# An antibody Fv against a DUF2249 protein, change by change

The starting design was an antibody Fv modelled against a DUF2249 domain-containing protein from Bacteroidota. Its CDR-H3 ran alongside a target strand, pairing backbone to backbone, while CDR-L2 and nearby framework residues covered the adjoining surface.

Target sequence: MPTEKQEEIILNIPKVEPQQKHALIFKVFETQQPGASFIIHNNHDPKPVFYQLQALHGDTFSWDYLQQGPQWWDIRVSKNLESSK

Starting design: VH: EVQLVQSGAEVKKPGASVKVSCKASGYSISGSNLHWVRQAPGQGLEWIGGIYVGNDETKYRQKFQGRVTMTADTSTSTVYMELSSLRSEDTAVYYCARLQKILSIGYITYTITVWGQGTLVTVSS VL: DVQVTQSPSSLSASVGDRVTITCRSSQSLDDSDGDSGLSWYLHKPGKAPQLLIYEIDSQASGVPDRFSGSGSGTDFTLTISSLQPEDFATYYCMQSRGLRLTFGQGTKVEIK

The predicted pose of the binder on its target:
């Protein structure tokens, strides 16, 4: 694919205002280019976000735990490549 | 996984130049920041500079300005650091490093998340 | 550029000890200008440095829970709650304001 990949960023969720946490994750996901990824860093399992992304976007992404507690959760969320050719 | 693999050790004479390569795998270097840090024997870590691969914009520590050039080749996923007019004080292990952007409330910060294995450059007469 | 200074330069400790290393910056890192951050690295001879803590107190993925960071303003601390044999190393703080990096001089943690 000739598409330039977007920089992978870390979202440091515990330092985001509670009312903004969900909106930030969804905004970052929706602005991702195909094949790009970002990392959720959180102090609890953000599994509800997985279900919500799946409900809205289906199987268009992957959800890979890099760390699963007990203190910290780190998840790489990757947007699938589009078959545009 | 994300890896940075550097070129092998170099032995140089004073006044020469050295060019160290850093090949990335497991991610695209386009739009990323790659920086260089060295450690001379018995010394701490010293930042040299970095390149933003999106537009090839560079920032160098002032003491290296004029002697260092950083470049990137996205087709080979490789960044380079060239240091000229070498002196014995330039003997060090040179590391490439991936800076990763972190987004939090009201702030963007950067940290080094991945380091290359290091390249020993020895400058001796 | 912002300077950072570590204390102590070295210390001797035993397995199981609580270890505290401090880092002081020449300017406050609470500034709202962005791009600034304070992180901690572990470095052993012959190996690449390893990220332990970023953004003052956030643990990097895969880093044991015994490593914690704290601080604000100009004063920051790395704590190892119970030193393990693999923790004997040199530790560095780093600040990243303006994508211009500054490392502390290092703190060597040695076996007693």
């Amino acid at each position: 694919m000739p598409t330039e990949k977007q920089e992978e960023i870390i979202l440091n969720i515990p330092k985001v205002e509670p009312q903004q946490k969900h909106a930030l994750i969804f905004k970052v996901f929706e602005t991702q280019q195909p094949g790009a990824s970002f990392i959720i860093h959180n102090n609890h399992d953000p599994k509800p976000v997985f279900y919500q992304l799946q409900a809205l976007h289906g199987d268009t992404f992957s959800w890979d735990y890099l760390q699963q507690g007990p203190q910290w959760w780190d998840i790489r969320v990757s947007k699938n490549l589009e078959s545009s050719k | 996984e994300v890896q940075l693999v550097q070129s092998g050790a170099e032995v140089k004479k004073p006044g020469a130049s050295v060019k160290v390569s850093c090949k990335a795998s497991g991610y695209s270097i386009s739009g990323s920041n790659l920086h260089w840090v060295r450690q001379a024997p018995g010394q701490g870590l010293e930042w040299i500079g970095g390149i933003y691969v999106g537009n090839d914009e560079t920032k160098y520590r002032q003491k290296f300005q004029g002697r260092v050039t950083m470049t990137a080749d996205t087709s080979t996923s490789t960044v380079y650091m060239e240091l000229s007019s070498l002196r014995s004080e330039d003997t060090a292990v040179y590391y490439c490093a991936r800076l990763q952007k972190i987004l939090s409330i009201g702030y963007i910060t950067y940290t080094i998340t991945v380091w290359g294995q290091g390249t020993l450059v020895t400058v001796s007469s | 550029d912002v300077q950072v200074t570590q204390s102590p330069s070295s210390l001797s400790a035993s397995v199981g000890d609580r270890v505290t290393i401090t880092c002081r910056s020449s300017q406050s890192l609470d500034d709202s200008d962005g791009d600034s951050g304070l992180s901690w690295y572990l470095h052993k001879p012959g190996k690449a440095p390893q990220l332990l803590i970023y953004e003052i107190d956030s643990q990097a993925s895969g880093v044991p829970d015994r490593f914690s960071g704290s601080g604000s303003g100009t004063d920051f601390t790395l704590t190892i709650s119970s030193l393990q044999p693999e923790d004997f190393a040199t530790y560095y703080c780093m600040q990243s304001r303006g994508l211009r990096l500054t490392f502390g001089q290092g703190t060597k943690v040695e076996i007693k």

Antibody residues carry H: or L: for the heavy or light chain and are numbered sequentially along each; residues without a prefix belong to the target. All structures and outcomes here were predicted by computation, and none was checked by experiment. Each design was compared with the baseline, meaning the best design up to that point.

## CDR-H1 and CDR-H3

The first change, H:p.Ser30Asn, left predicted affinity about the same and was not kept. This CDR-H1 serine only grazed Lys5 in a target loop, and the longer amide of asparagine did no more.

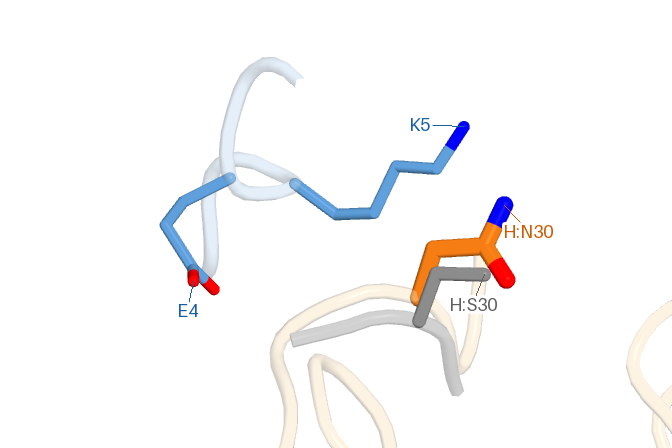
H:p.Ser30Asn, with the old side chain in gray, the new one in orange, and target residues Glu4 and Lys5 in blue. Each close-up shows one of several predicted models, with close polar atoms joined by dashes; the text follows the consensus of the predictions, so the two can differ.

H:p.Leu99Pro, near the base of CDR-H3, came out level in the prediction, so leucine stayed. Both residues made only marginal contact with Glu7. Proline restricts the backbone, but the loop apparently accommodated that here.

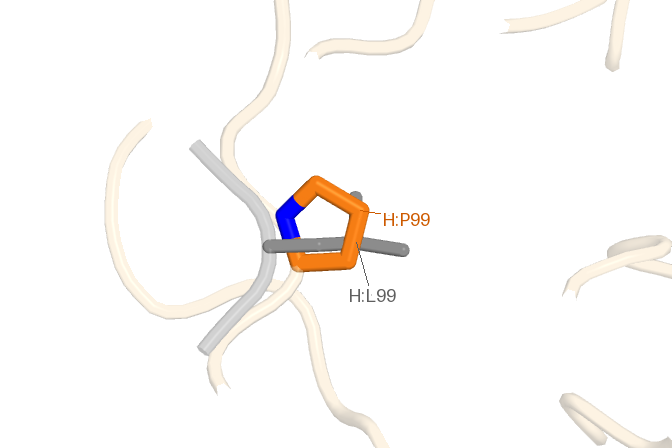
H:p.Leu99Pro, with no target residue near enough to be drawn.

Farther along the loop, H:p.Ile105Tyr also tied with the baseline in silico and was set aside. Tyrosine preserved the backbone hydrogen bond with Lys15 and still rested against Val16 and Glu17, although it lost isoleucine's packing against Lys15. The aromatic ring brought no evident advantage.

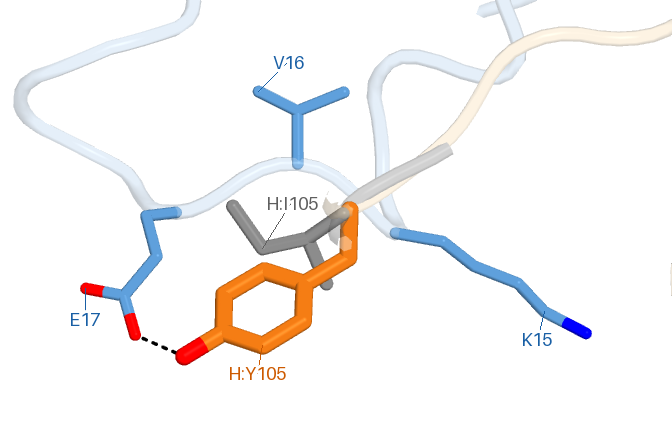
H:p.Ile105Tyr beside target residues Lys15, Val16 and Glu17.

With H:p.Arg98Asp, predicted affinity decreased sharply, and the change was rejected. The CDR-H3 arginine had formed a salt bridge with Glu8, whereas the aspartate design could not be placed reliably on the target. Its contacts were therefore unknown, but replacing an attractive charge pair with a repulsive one was a likely cause.

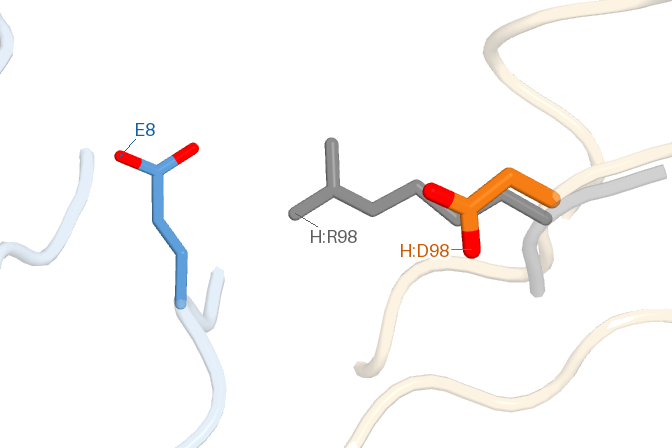
H:p.Arg98Asp with target residue Glu8.

H:p.Ile102Val outperformed the starting design in silico and became the baseline. Both side chains lay against Ile10, on the strand paired with CDR-H3. Valine keeps the strand-friendly branching of isoleucine with one carbon fewer and may have fitted more comfortably, though the unchanged contact did not explain the gain.

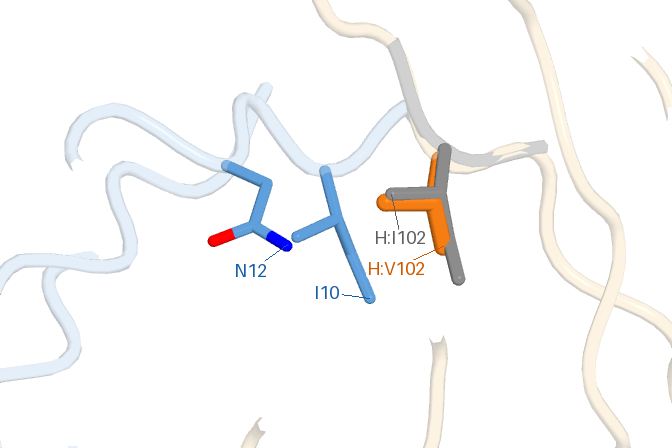
H:p.Ile102Val next to target residues Ile10 and Asn12.

On that background, H:p.Tyr110Lys made no appreciable difference to predicted affinity and was dropped. The CDR-H3 tyrosine had only brushed Glu7, and lysine found no lasting partner despite its complementary charge. Elsewhere, H:Arg98 now sat near the similarly charged Arg76, without an obvious net cost.

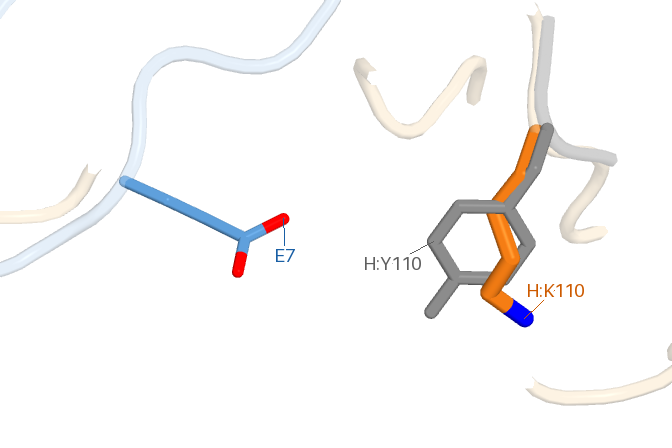
H:p.Tyr110Lys with target residue Glu7.

H:p.Ile105Gly increased predicted affinity and was carried forward alongside H:Val102. In the baseline, isoleucine had leaned on Val16, Gln20 and Leu24, while glycine only skimmed Lys15 and Val16. Less packing would not by itself explain an improvement. Glycine's backbone freedom, or its lack of a side chain, may have let the loop settle with less strain.

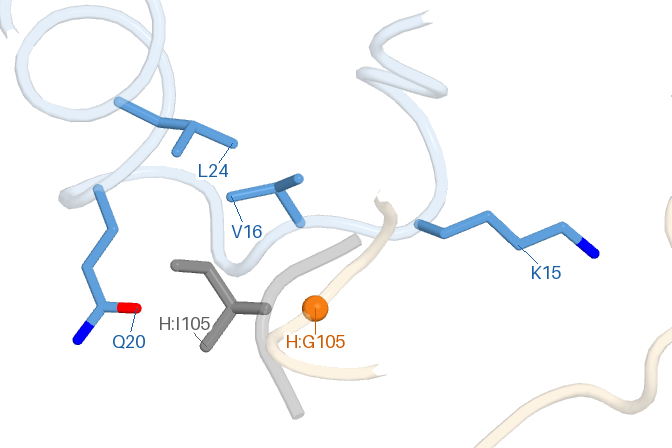
H:p.Ile105Gly among target residues Lys15, Val16, Gln20 and Leu24.

Next door, H:p.Ser104Lys came out behind in the prediction, so serine was retained. The small serine had sat at the fringe of Asn12, Lys15 and Val16, whereas lysine pressed against Lys15. Bringing positive side chains together probably cost more than the added packing returned.

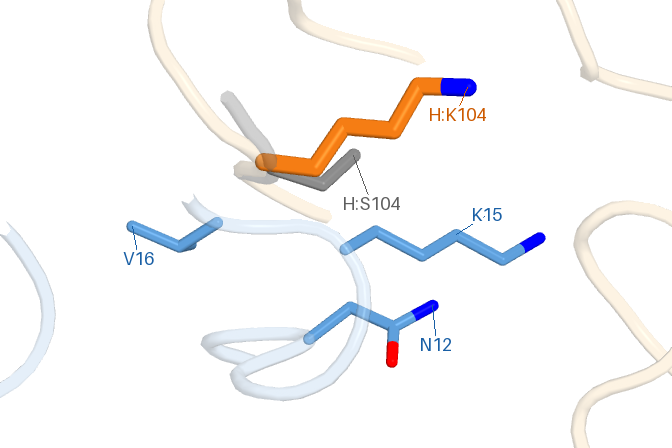
H:p.Ser104Lys near target residues Asn12, Lys15 and Val16.

H:p.Tyr110Phe was equivalent to the baseline by the score and was not adopted. Without the hydroxyl, the faint contact with Glu7 disappeared. Together with the lysine result, this suggested that the position contributed little to the interface.

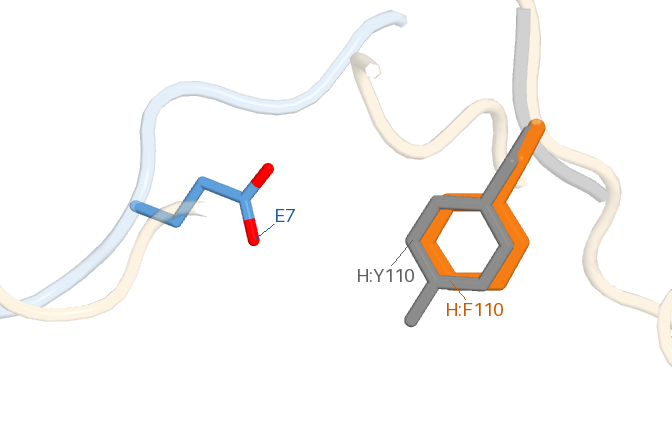
H:p.Tyr110Phe with target residue Glu7.

Back in CDR-H1, H:p.Ser30Asp was predicted to neither stabilize nor destabilize the complex, leaving the baseline in place. Serine by now packed against Lys5, and aspartate did the same. The opposite charges did not produce a salt bridge, perhaps because this edge of the interface was exposed to water.

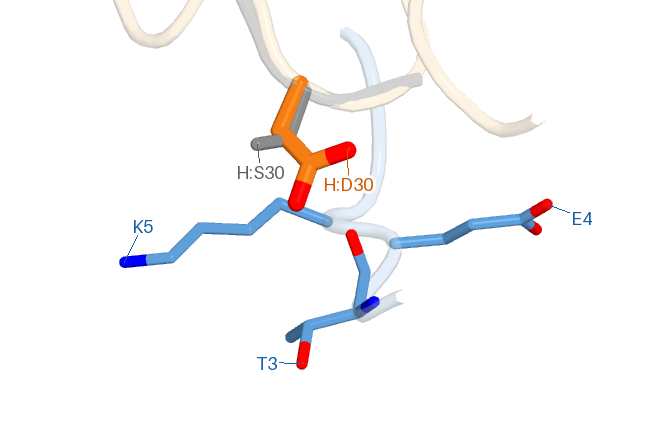
H:p.Ser30Asp beside target residues Thr3, Glu4 and Lys5.

Predicted affinity held steady with H:p.Leu103Phe, and leucine remained in CDR-H3. Phenylalanine kept the backbone hydrogen bonds with Ile10 and Asn12 and the packing against Leu11, and it also reached Leu24 on a target helix. That extra reach brought no benefit, suggesting that the shared contacts mattered more.

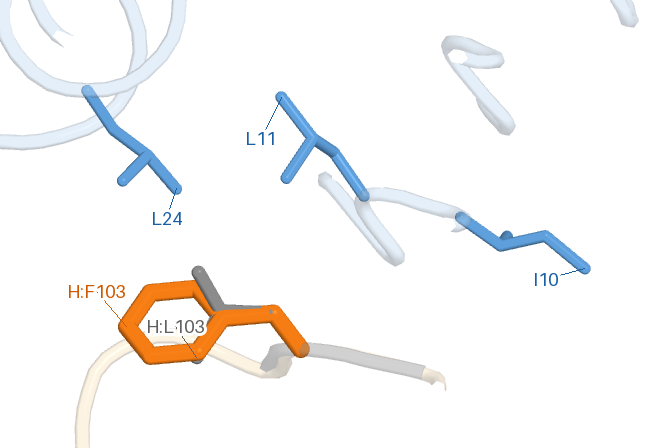
H:p.Leu103Phe with target residues Ile10, Leu11 and Leu24.

## CDR-L2 and the adjoining framework

L:p.Tyr54Phe came out ahead in the prediction and joined the baseline. This framework tyrosine had packed against Ile10 and His41 and hydrogen-bonded to the latter. Phenylalanine gave up that bond and lay against Asn12 and His41.

The surroundings shifted too. L:Gln59 gained a backbone hydrogen bond to His41, while L:Ser61 traded its bond to the Leu66 backbone for one to Asp74 and packed against Gln67. A hydrogen bond from H:Gln100 to Glu8 was lost, as was the backbone bond from L:Gly62 to Gln67. Removing the hydroxyl may have let the light chain seat better on the target's strands, though no single contact could be credited.

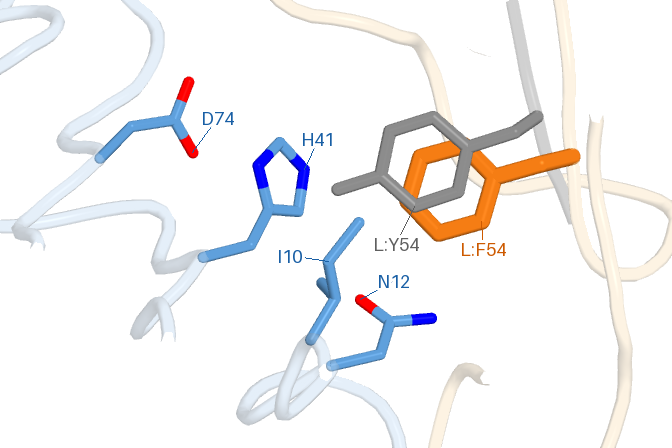
L:p.Tyr54Phe among target residues Ile10, Asn12, His41 and Asp74.

In CDR-L2, L:p.Ser58Glu was predicted to destabilize the complex severely and was discarded. Glutamate still hydrogen-bonded to Asn12, as serine had, and added packing against Asn12, Pro14 and Trp72. However, H:Leu103 lost its packing against Ile9. A plausible reading was that a long, charged side chain was costly to bury here and disturbed the fit of CDR-H3.

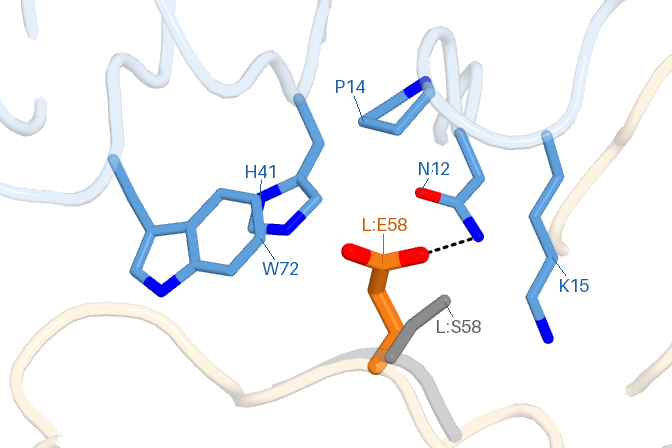
L:p.Ser58Glu with target residues Asn12, Pro14, Lys15, His41 and Trp72.

The neighboring change L:p.Asp57Tyr underperformed in silico, so aspartate stayed. Its salt bridge with Lys15 gave way to simple packing by the tyrosine. L:Glu55 took up a salt bridge with Lys15 but lost its backbone hydrogen bond to that residue, and H:Ser104 also came to rest against the lysine. These adjustments apparently did not make up for the original charge pair.

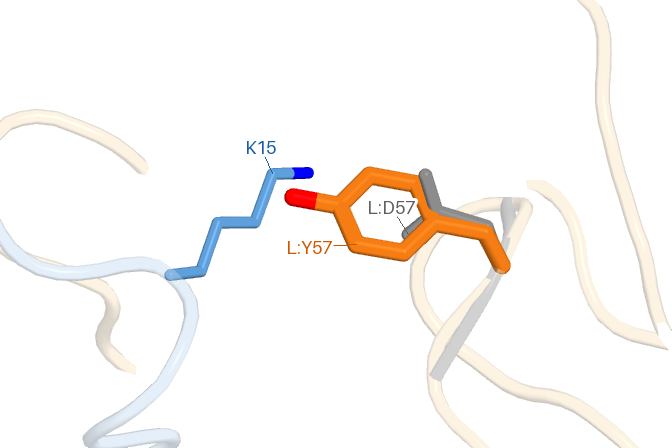
L:p.Asp57Tyr with target residue Lys15.

## The heavy-chain side of the interface

H:p.Leu103Ile matched the baseline in the prediction and was not taken forward. Isoleucine reproduced leucine's packing against Ile9 and Leu11 and its backbone bonds with Ile10 and Asn12. As with phenylalanine, the site seemed tolerant of different hydrophobic shapes while the strand pairing held.

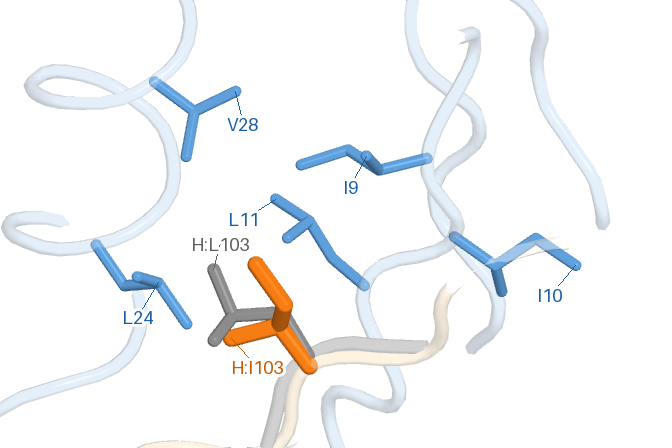
H:p.Leu103Ile among target residues Ile9, Ile10, Leu11, Leu24 and Val28.

H:p.Ser30Asp, now tested with L:Phe54 present, again left predicted affinity essentially unchanged. Either residue rested against Lys5, so the added charge still offered nothing detectable, and serine was kept.

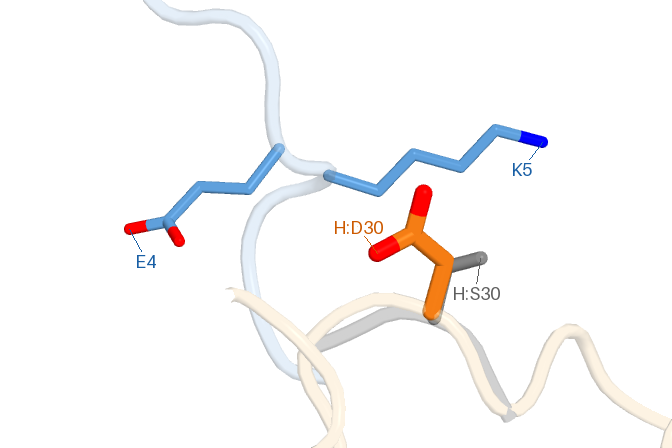
H:p.Ser30Asp near target residues Glu4 and Lys5.

H:p.Gly105Val was inferior by the score, and glycine remained. Valine packed against Val16 and Gln20, where glycine had made only glancing contact with Val16 and Leu24, and H:Ser104 gained packing against Lys15. More contact here again accompanied a poorer prediction. Since tyrosine had earlier only matched isoleucine, the advantage seemed to lie in glycine's flexibility or minimal size.

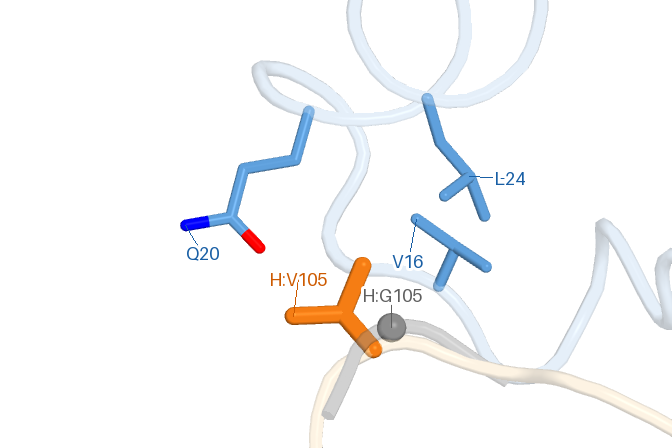
H:p.Gly105Val beside target residues Val16, Gln20 and Leu24.

## The whole interface

The best design overall carried H:p.Ile102Val/H:p.Ile105Gly/L:p.Tyr54Phe. It came out far ahead of the starting design in the prediction, and its interface was modelled with confidence.

Final design: VH: EVQLVQSGAEVKKPGASVKVSCKASGYSISGSNLHWVRQAPGQGLEWIGGIYVGNDETKYRQKFQGRVTMTADTSTSTVYMELSSLRSEDTAVYYCARLQKVLSGGYITYTITVWGQGTLVTVSS VL: DVQVTQSPSSLSASVGDRVTITCRSSQSLDDSDGDSGLSWYLHKPGKAPQLLIFEIDSQASGVPDRFSGSGSGTDFTLTISSLQPEDFATYYCMQSRGLRLTFGQGTKVEIK

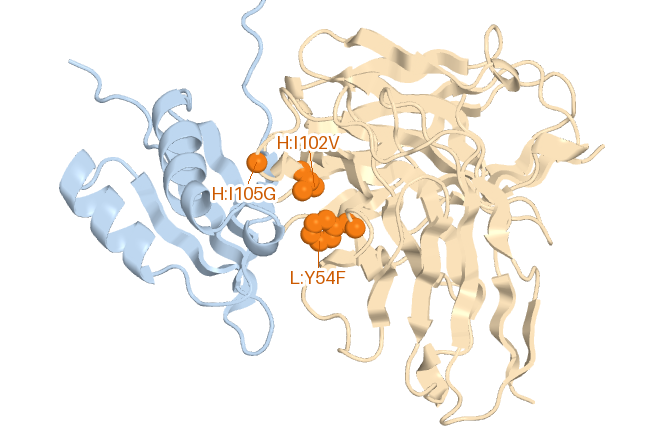
The whole final complex, with the target in pale blue, the binder in pale orange, and the side chains that differ from the start as orange spheres.

The predictions favored a CDR-H3 that paired with the target strand through the backbones of H:Lys101 and H:Leu103. Along it, they preferred a compact valine at H:102 against Ile10, accepted leucine, isoleucine or phenylalanine at H:103, and favored serine over lysine at H:104 and glycine at H:105. Positive side chains met the adjacent acidic loop, with H:Arg98 bridging to Glu8 and H:Lys101 to Glu7, although only the arginine was varied.

On the light chain, they favored phenylalanine at L:54 against Asn12 and His41, an acidic residue at L:57 for Lys15, and a small hydrogen-bonding side chain at L:58 for Asn12. L:Glu55, L:Gln59, L:Ser61 and L:Asp65 supplied further polar contacts, but their importance went untested.

The changes most strongly disfavored were a charge reversal at H:98 and a long acidic side chain at L:58. The predictions also argued against lysine at H:104, valine or isoleucine at H:105, and trading the charge at L:57 for an aromatic ring, while the changes tried at H:30, H:99 and H:110 made little difference. Every retained change made a side chain smaller, suggesting that this modelled interface rewarded an unstrained fit and matched charges more than added bulk.